Q: The target is a 4-hydroxybenzoyl-CoA thioesterase from Actinomycetes: MLAGMEYTSADFPLHWPVQTRWTDNDMFGHLNNAIYYQLFDTAINAWIDTRVGVDPMTAPWLGVVAESSCRYLAELKFPSDLVVGLAVTRLGTSSVTYRTGLWADGGPVAAVGTWVHVYVDRENRKSMPIPGAIRELLATITLE

The starting binder is a nanobody: EVQLVESGGGLVQAGGSLRLSCVASGIISSKSVLAWYRQPPGNERDWVATINGKYTNYADSVKGRFTVSRDNAKNTLYLQMNSLEPEDTATYYCWDLKRKIWGQGTLVTVSS

Backbone model:
């Protein structure tokens, strides 16, 4: 049992199913550590896109990743039906901090991460307020 | 001490509707994040829906058929379930994320 194993799937107000692929395992038969980040990135951006309808090629703003981390608590592997859990732990003016979780369907939380987006103007790349529609969506999973 | 009590479960035919209630013994804060989960017979507890203030999120399997709502004056969380299918058969639980308390559950059986 690893230190910091204090979350269950019920601690995440949003659950987002994700799929693994043949190539996601490393040579030892377990999910490559880098794939966890790819799954978190996919879940966050897919959730925003499906709910808000953002076109990343033309939007006047960008949500850029400023920071990400992952704590690995238990092994996962292909093939598995996986779930990303999402919560927002801090909703700032121009930045948002997510807590992410990953587990096999029916299993315990196997990884917990932190993911920070900063919103910036597409042309000058300076920070800007989170766009209103995005902010409303983020509020739906903001804790406290 | 806050307790959550679900009610409204029962036997219903496929295609039918049912409304579940979850009553809190204490005041549910308007800032509380509340959720419905369900546990099919012999299976693990699955997330169904979350309500945070006036905002809602749903599992894909129930989107469009189920509606979660709250009545803060009555300290009550609701789940309106329409177009029920046998796969919706489960014990339904309410969950207060901040207080980390579960209700006792209410059984919904959907027959064909």
């Amino acid at each position: 049992m690893l230190a910091g194993m204090e979350y269950t799937s019920a601690d995440f107000p949003l659950h987002w199913p994700v799929q693994t692929r043949w190539t996601d395992n490393d040579m030892f038969g377990h999910l490559n550590n880098a794939i966890y980040y790819q799954l978190f990135d996919t879940a966050i951006n897919a959730w925003i896109d499906t709910r808000v309808g953002v076109d990343p090629m033309t939007a006047p703003w960008l949500g850029v990743v400023a920071e990400s981390s992952c704590r690995y608590l238990a092994e996962l592997k292909f093939p598995s039906d996986l779930v990303v859990g999402l919560a927002v732990t801090r909703l700032g003016t121009s930045s948002v901090t997510y807590r992410t979780g990953l587990w096999a369907d029916g299993g315990p939380v196997a990884a917990v991460g932190t993911w920070v987006h900063v919103y910036v103007d597409r042309e000058n790349r300076k920070s800007m307020p989170i766009p209103g529609a995005i902010r409303e969506l983020l509020a739906t999973i903001t804790l406290e | 001490e806050v307790q959550l009590v679900e009610s409204g479960g029962g036997l219903v035919q496929a295609g039918g509707s049912l409304r579940l209630s979850c009553v809190a013994s204490g005041i549910i804060s308007s800032k509380s994040v509340l959720a419905w989960y369900r546990q099919p017979p012999g299976n693990e507890r699955d997330w169904v829906a979350t309500i945070n203030g006036k905002y809602t999120n749903y599992a894909d399997s129930v989107k469009g058929r189920f509606t979660v709502s709250r009545d803060n004056a009555k300290n009550t969380l609701y789940l309106q379930m329409n177009s029920l299918e046998p796969e919706d058969t489960a014990t339904y639980y309410c969950w207060d994320l901040k207080r980390k308390i579960w209700g006792q559950g209410t059984l919904v059986t959907v027959s064909s």

With each chain numbered sequentially, rather than by an antibody scheme, how does this design sit?

A: Every structure and binding change described here comes from prediction, not from laboratory measurement. The nanobody spans two stretches of the target. Near the N-terminus, its framework residues Tyr37, Trp47 and Trp102 lie against the target's Ala10 and Pro13 to His15. Its CDR2 reaches the target's helical Ala139 and Thr140, while CDR3 runs from Ala10 and Asp11 to the C-terminal Leu143 and Glu144. This design is the current lead until a mutant beats it.

Q: What happens with Val33Lys + Leu97Ala?

A: The binder's Val33, in CDR1, grazes the target's Pro13 and Thr142, and Leu97, in CDR3, rests against its Asp11, Pro13 and Leu143. The mutant comes out far behind in the prediction, with no reliable binding pose. Losing nonpolar surface or introducing a charge could each be responsible, and the pair cannot separate them.

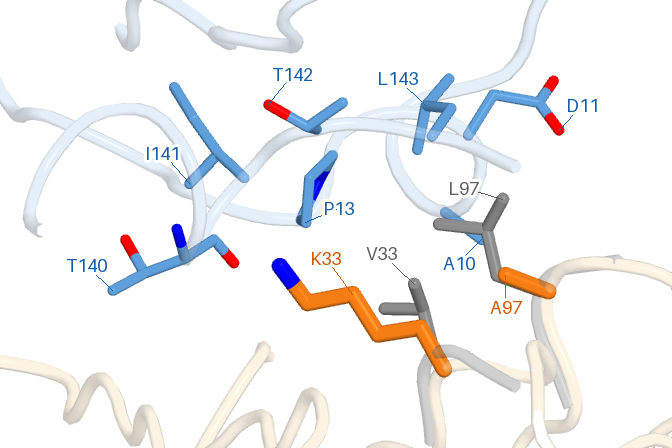
Val33Lys + Leu97Ala overlaid on the earlier pose, with old side chains gray, new ones orange, and target residues including Pro13, Thr142 and Leu143 blue. Each close-up shows one of several predicted models, with close polar atoms joined by dashes; the discussion ignores those that don't recur across predictions.

Q: Lys100 in CDR3 forms a salt bridge with the target's Asp11. How does Lys100Pro fare?

A: In the prediction it falls far behind, and no dependable complex emerges. Proline cannot pair with aspartate and also restricts the backbone, so the loop may lose both its charge partner and its shape.

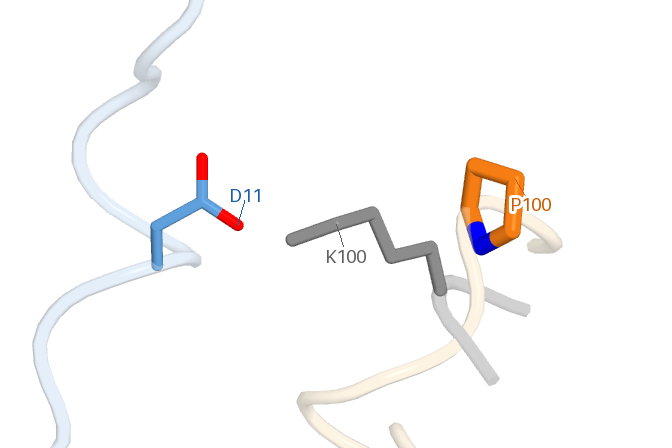
Lys100Pro overlaid on the earlier pose, beside the target's Asp11.

Q: And Thr50Trp, in CDR2?

A: Thr50 sits against the target's Pro13 and hydrogen-bonds to its backbone. The prediction puts this mutant far behind, its placement uncertain. Tryptophan lacks the hydroxyl and is probably too bulky for such a close approach to the target's main chain.

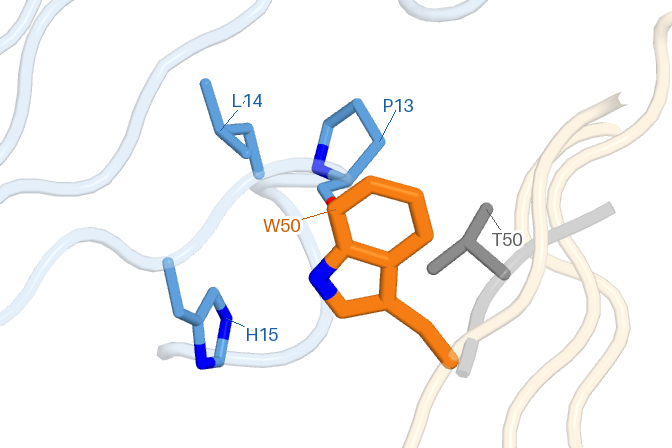
Thr50Trp with the target's Pro13, Leu14 and His15.

Q: Tyr55, also in CDR2, leans on the target's Ala139 and Thr140. What does Tyr55Glu do?

A: It comes out about level in the prediction, so Tyr55 stays. Glutamate keeps the Thr140 contact but gives up Ala139, which suggests that the aromatic ring contributes little overall.

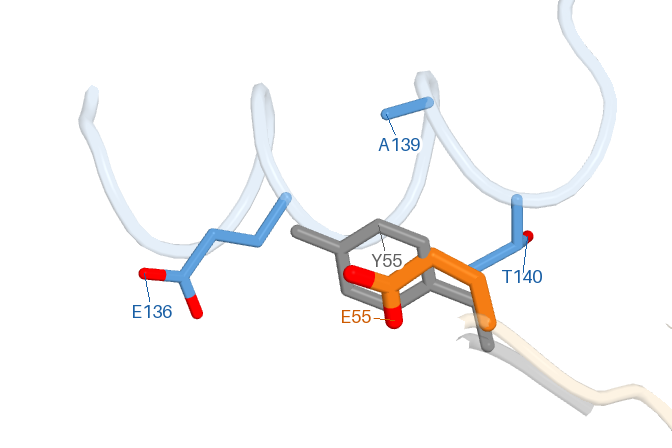
Tyr55Glu near the target's Glu136, Ala139 and Thr140.

Q: What about Asn52Asp?

A: Asn52 in CDR2 touches the target's Thr140 and hydrogen-bonds to the backbone of Ala139 and Thr142. Aspartate leaves the design far behind in the prediction, without a trustworthy pose. The shapes are similar, but asparagine's amide can donate hydrogen bonds and a carboxylate cannot. The backbone carbonyls at this helix end probably need a donor and repel a negative charge.

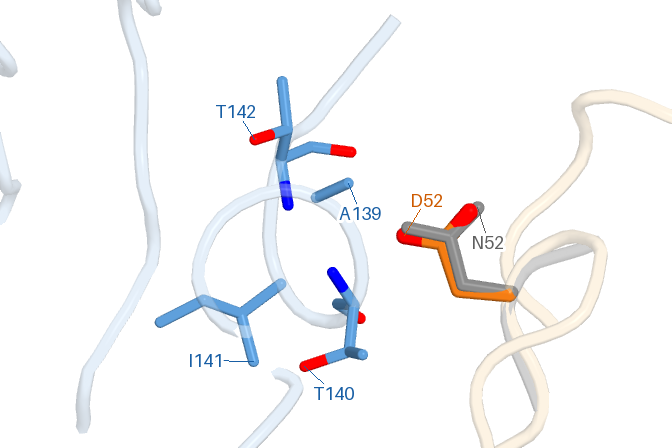
Asn52Asp overlaid on the earlier pose, with the target's Ala139 to Thr142.

Q: Back at the binder's Leu97, against the target's Asp11, Pro13 and Leu143, how does Leu97Tyr do?

A: Far behind is where it lands in the prediction, and no convincing pose is found. A long, rigid ring may not fit where the target's two stretches meet.

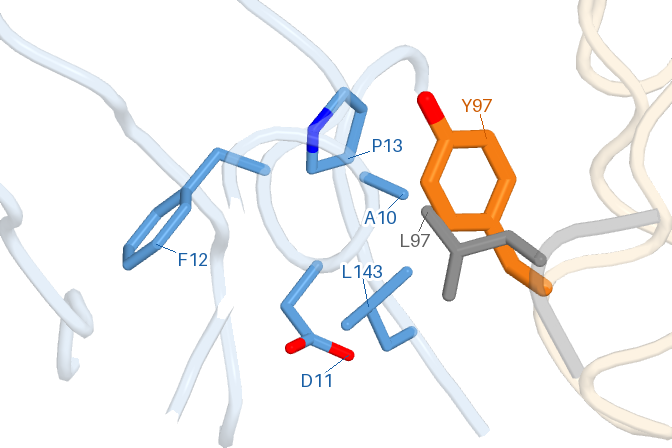
Leu97Tyr among the target's Ala10 to Pro13 and Leu143.

Q: Trp95 in CDR3 covers the target's Ala10 and hydrogen-bonds to its backbone. What follows from Trp95Ile?

A: The mutant comes out behind in the prediction. Isoleucine only brushes Ala10, and the interface shifts. The binder's Val33 and Lys98 reach the target's Leu143, and Tyr37 bonds to the Ser9 backbone, but Leu97 loses Asp11 and Leu143, and Tyr55 loses Ala139. The broad ring seems to help seat the nanobody.

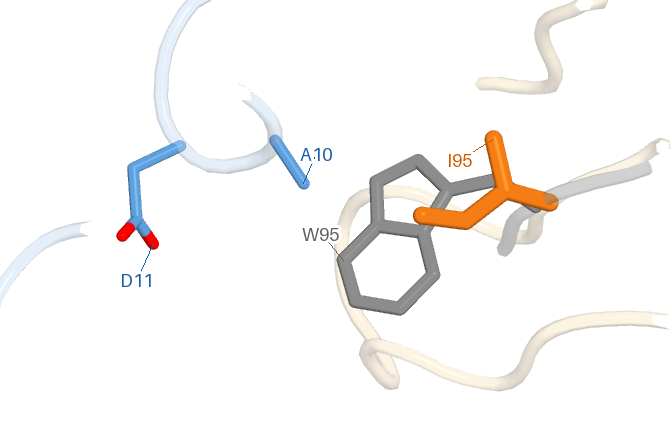
Trp95Ile beside the target's Ala10 and Asp11.

Q: How about Tyr55Lys + Trp95Val?

A: These replace the binder's ring on the target's Ala139 and Thr140 and its ring on Ala10. Together they come out far behind in the prediction, with no settled pose. The isoleucine result makes valine a suspect, but this pair cannot assign blame.

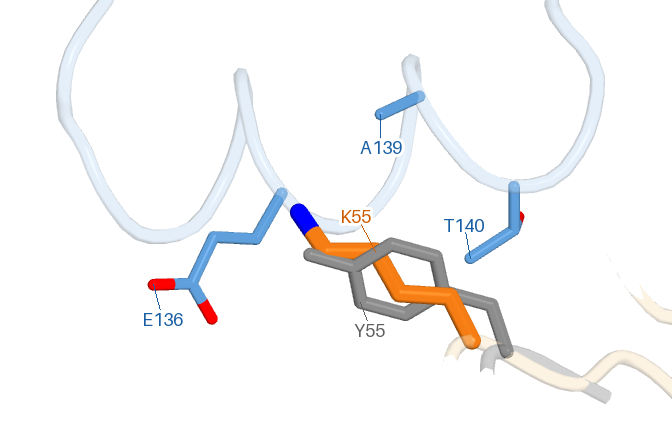
The Tyr55Lys mutation near the target's Glu136, Ala139 and Thr140.

Q: Ser32 in CDR1 has no lasting contact with the target. What does Ser32Ala do?

A: It comes out ahead in the prediction and becomes the current lead. Alanine makes no lasting contact either, so contacts do not explain the gain. An effect on the loop's shape is possible.

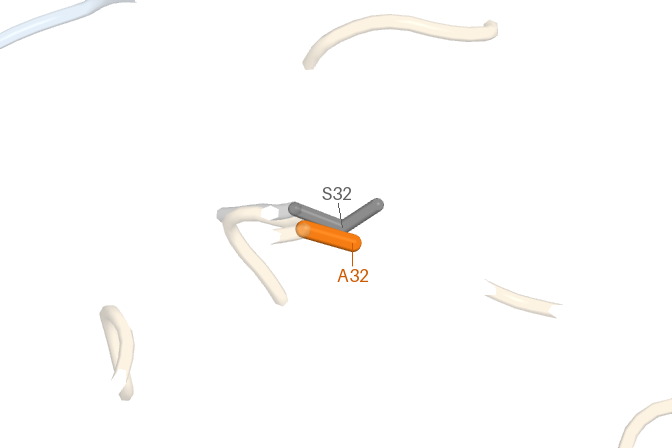
Ser32Ala, with no target residue close enough to draw.

Q: Gly53 in CDR2 likewise has no persistent target contact. What of Gly53Arg?

A: The prediction places it ahead, and Arg53 joins Ala32 in the current lead. The arginine just reaches the target's Glu144, and the binder's Lys98 gains a hydrogen bond to the Leu143 backbone. A long, positive side chain plausibly suits this acidic chain end, although the direct contact is faint.

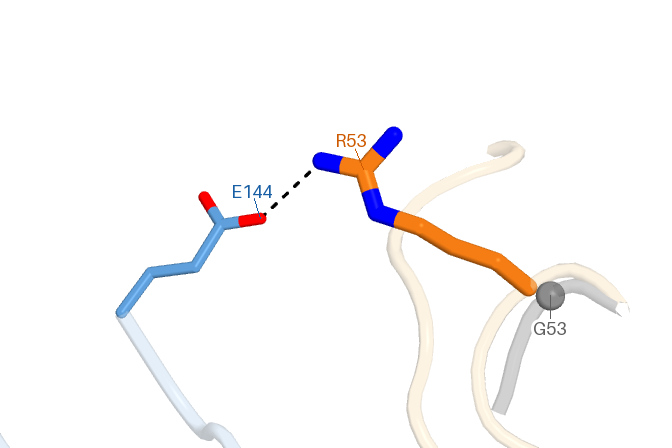
Gly53Arg with the target's Glu144.

Q: How does Leu97Val compare, replacing the leucine between the target's Asp11 and Leu143?

A: It drops far behind in the prediction. Valine merely skims the target's Ala10, Asp11 and Leu143. Being nonpolar is apparently not enough: valine seems too short, where tyrosine seems too large.

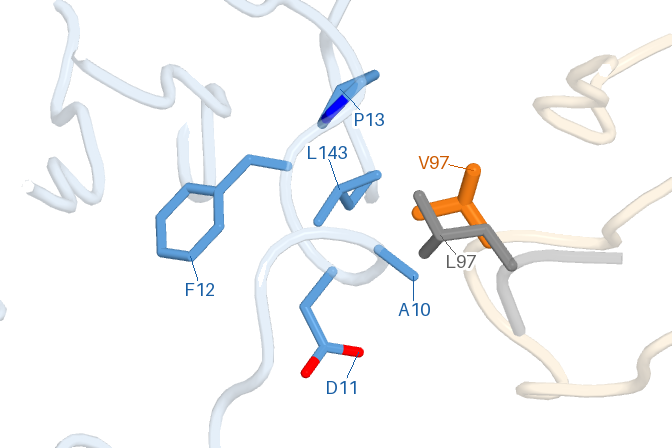
Leu97Val among the target's Ala10 to Pro13 and Leu143.

Q: And Trp95Val alone, replacing the ring over the target's Ala10?

A: This mutant finishes far behind in the prediction and has no credible pose. Valine, smaller than isoleucine, probably leaves Ala10 poorly covered. It could by itself account for the earlier result with Tyr55Lys, leaving that lysine's effect unknown.

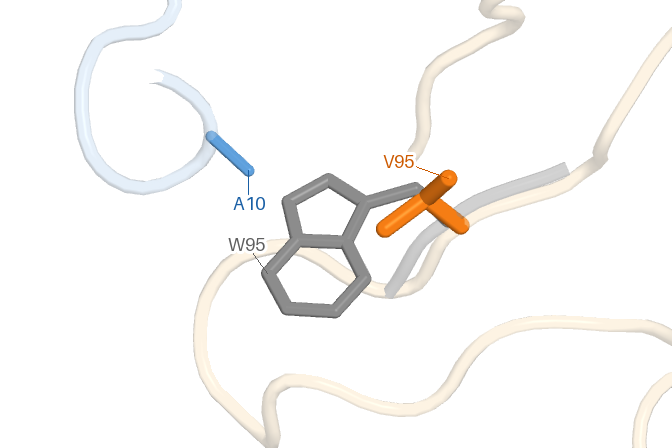
Trp95Val overlaid on the earlier pose, beside the target's Ala10.

Q: What happens with Tyr55Gly + Lys98Ser?

A: In the current lead, Tyr55 rests on the target's Ala139 and Thr140, while Lys98 lies against Leu143 and bonds to its backbone. The pair comes out far ahead in the prediction, and both mutations are carried forward. Gly55 hardly meets Thr140, and Ser98 has no stable contact. Elsewhere, the binder's Lys31 reaches Glu144, Lys54 settles on Ala139, and Asn57 bonds to the target's Trp47, while Asn52 loses its bond to Thr142. Glycine may let CDR2 seat differently, though this mutant alone cannot divide the credit.

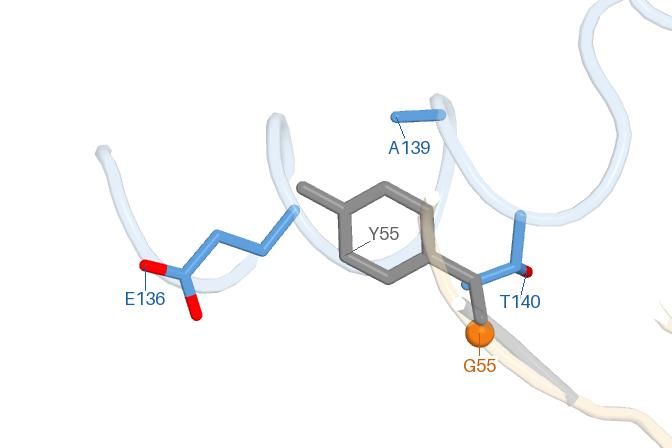
The Tyr55Gly mutation near the target's Glu136, Ala139 and Thr140.

Q: The binder's Leu97 now touches the target's Asp11 and Leu143, and Lys100 still pairs with Asp11. What about Leu97Met + Lys100Arg?

A: The prediction has it roughly even, so neither mutation is kept. Methionine lies against Asp11, Phe12 and Pro13, and arginine preserves the salt bridge. A flexible nonpolar chain of similar size and another positive charge appear acceptable, at least together.

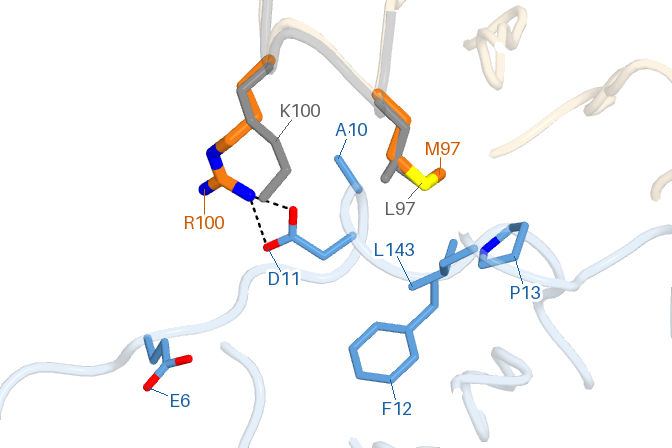
Leu97Met + Lys100Arg with target residues including Asp11, Phe12, Pro13 and Leu143.

Q: How does Gly55Asn + Thr56Ser fare?

A: Both CDR2 residues lightly touch the target's Thr140, and Thr56 also grazes its Arg51. The mutant ends up far behind in the prediction. Asn55 presses on Thr140 and Ser56 retains only the faint Arg51 contact, while the binder's Asn52 loses its bond to the Thr140 backbone and Lys54 leaves Ala139. A side chain at 55 may displace the loop, but Ser56 could contribute.

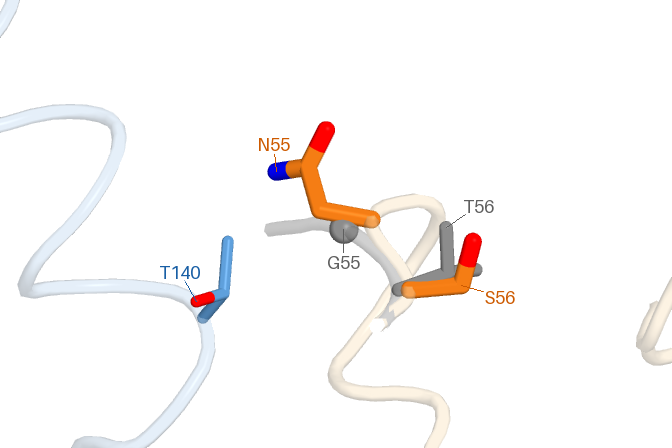
Gly55Asn + Thr56Ser beside the target's Thr140.

Q: What does Gly55Tyr do, restoring the original residue where glycine skims the target's Thr140?

A: With Ser98 still present, it comes out far behind in the prediction. Tyrosine regains Ala139 and Thr140, and Asn52 recovers its Thr142 bond, but Lys54 loses Ala139 and Asn57 loses the target's Trp47. This isolates glycine's value in the current lead. Its flexibility or lack of bulk probably allows neighboring contacts worth more than the ring's own.

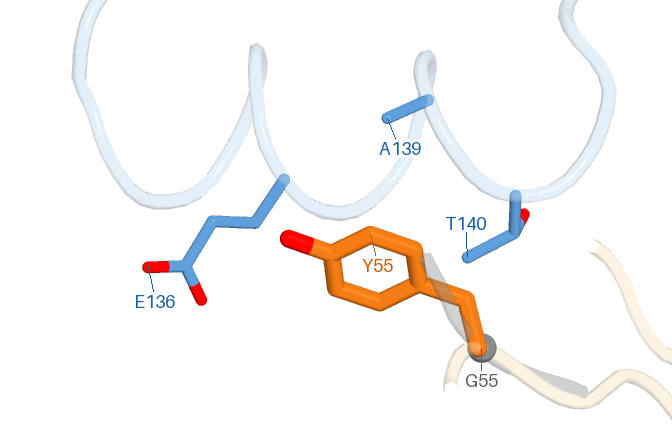
Gly55Tyr near the target's Glu136, Ala139 and Thr140.

Q: And Val33Ile + Gly55Tyr?

A: The binder's Val33 brushes the target's Pro13, Thr142 and Leu143, and Gly55 brushes Thr140. The prediction leaves this pair far behind. Ile33 rests on Leu143, while Tyr55 returns to Ala139 and Thr140 with the same neighboring changes as before, and Asn52 also loses its Thr140 bond. Tyrosine alone is enough for a large setback, so isoleucine's own effect is unclear.

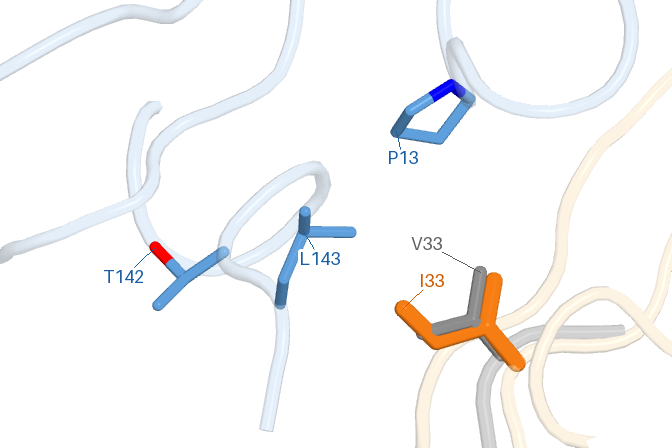
The Val33Ile mutation with the target's Pro13, Thr142 and Leu143.

Q: What about Trp95Phe, where tryptophan covers the target's Ala10 and bonds to its backbone?

A: It comes out about even in the prediction, and Trp95 remains. Phenylalanine still covers Ala10, though the hydrogen bond disappears and the binder's Leu97 loses Leu143. Set beside isoleucine and valine, this suggests that a broad aromatic face matters more than the bond.

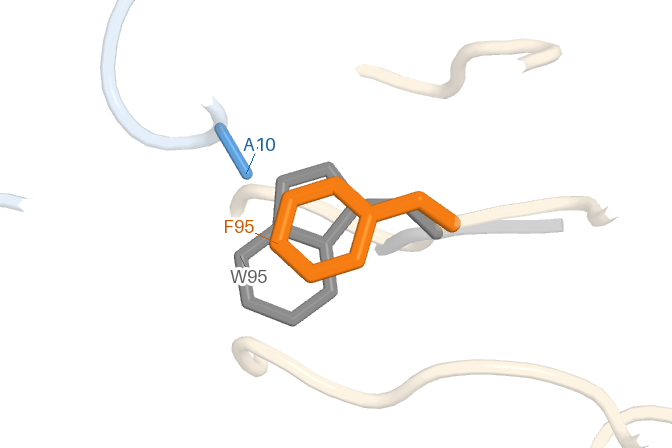
Trp95Phe beside the target's Ala10.

Q: Which design is best overall?

A: Ser32Ala + Gly53Arg + Tyr55Gly + Lys98Ser comes out far ahead of the start in the prediction, with a confidently modelled interface in which Arg53 forms a salt bridge with the target's Glu144. Its sequence is: EVQLVESGGGLVQAGGSLRLSCVASGIISSKAVLAWYRQPPGNERDWVATINRKGTNYADSVKGRFTVSRDNAKNTLYLQMNSLEPEDTATYYCWDLSRKIWGQGTLVTVSS

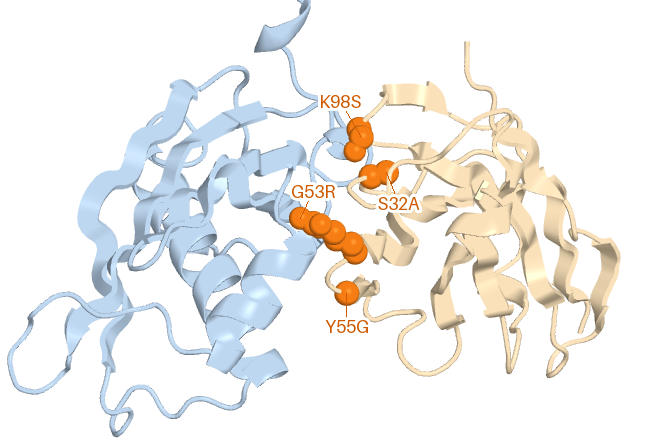
The final complex, with the target pale blue, the binder pale orange, and side chains that differ from the start as orange spheres.

Q: What does this target want from a binder?

A: Along the target's Ala10 to Pro13, the predictions favor an aromatic residue at binder position 95, a leucine-sized nonpolar chain at 97, a positive charge at 100, and small, hydrogen-bonding threonine at 50. Along its Ala139 to Glu144, they favor a hydrogen-bond donor at 52, arginine at 53 and glycine at 55. Alanine at 32 is favored for reasons the contacts do not reveal, and serine at 98 is never assessed alone. The binder's Tyr37, Trp47, Asn57 and Trp102 also carry the modelled interface, but go untested.

The predictions argue against tryptophan at 50, aspartate at 52, valine or isoleucine at 95, valine or tyrosine at 97, and proline at 100. They also disfavor tyrosine at 55 in the final design, where leaving room appears more useful than adding a contact.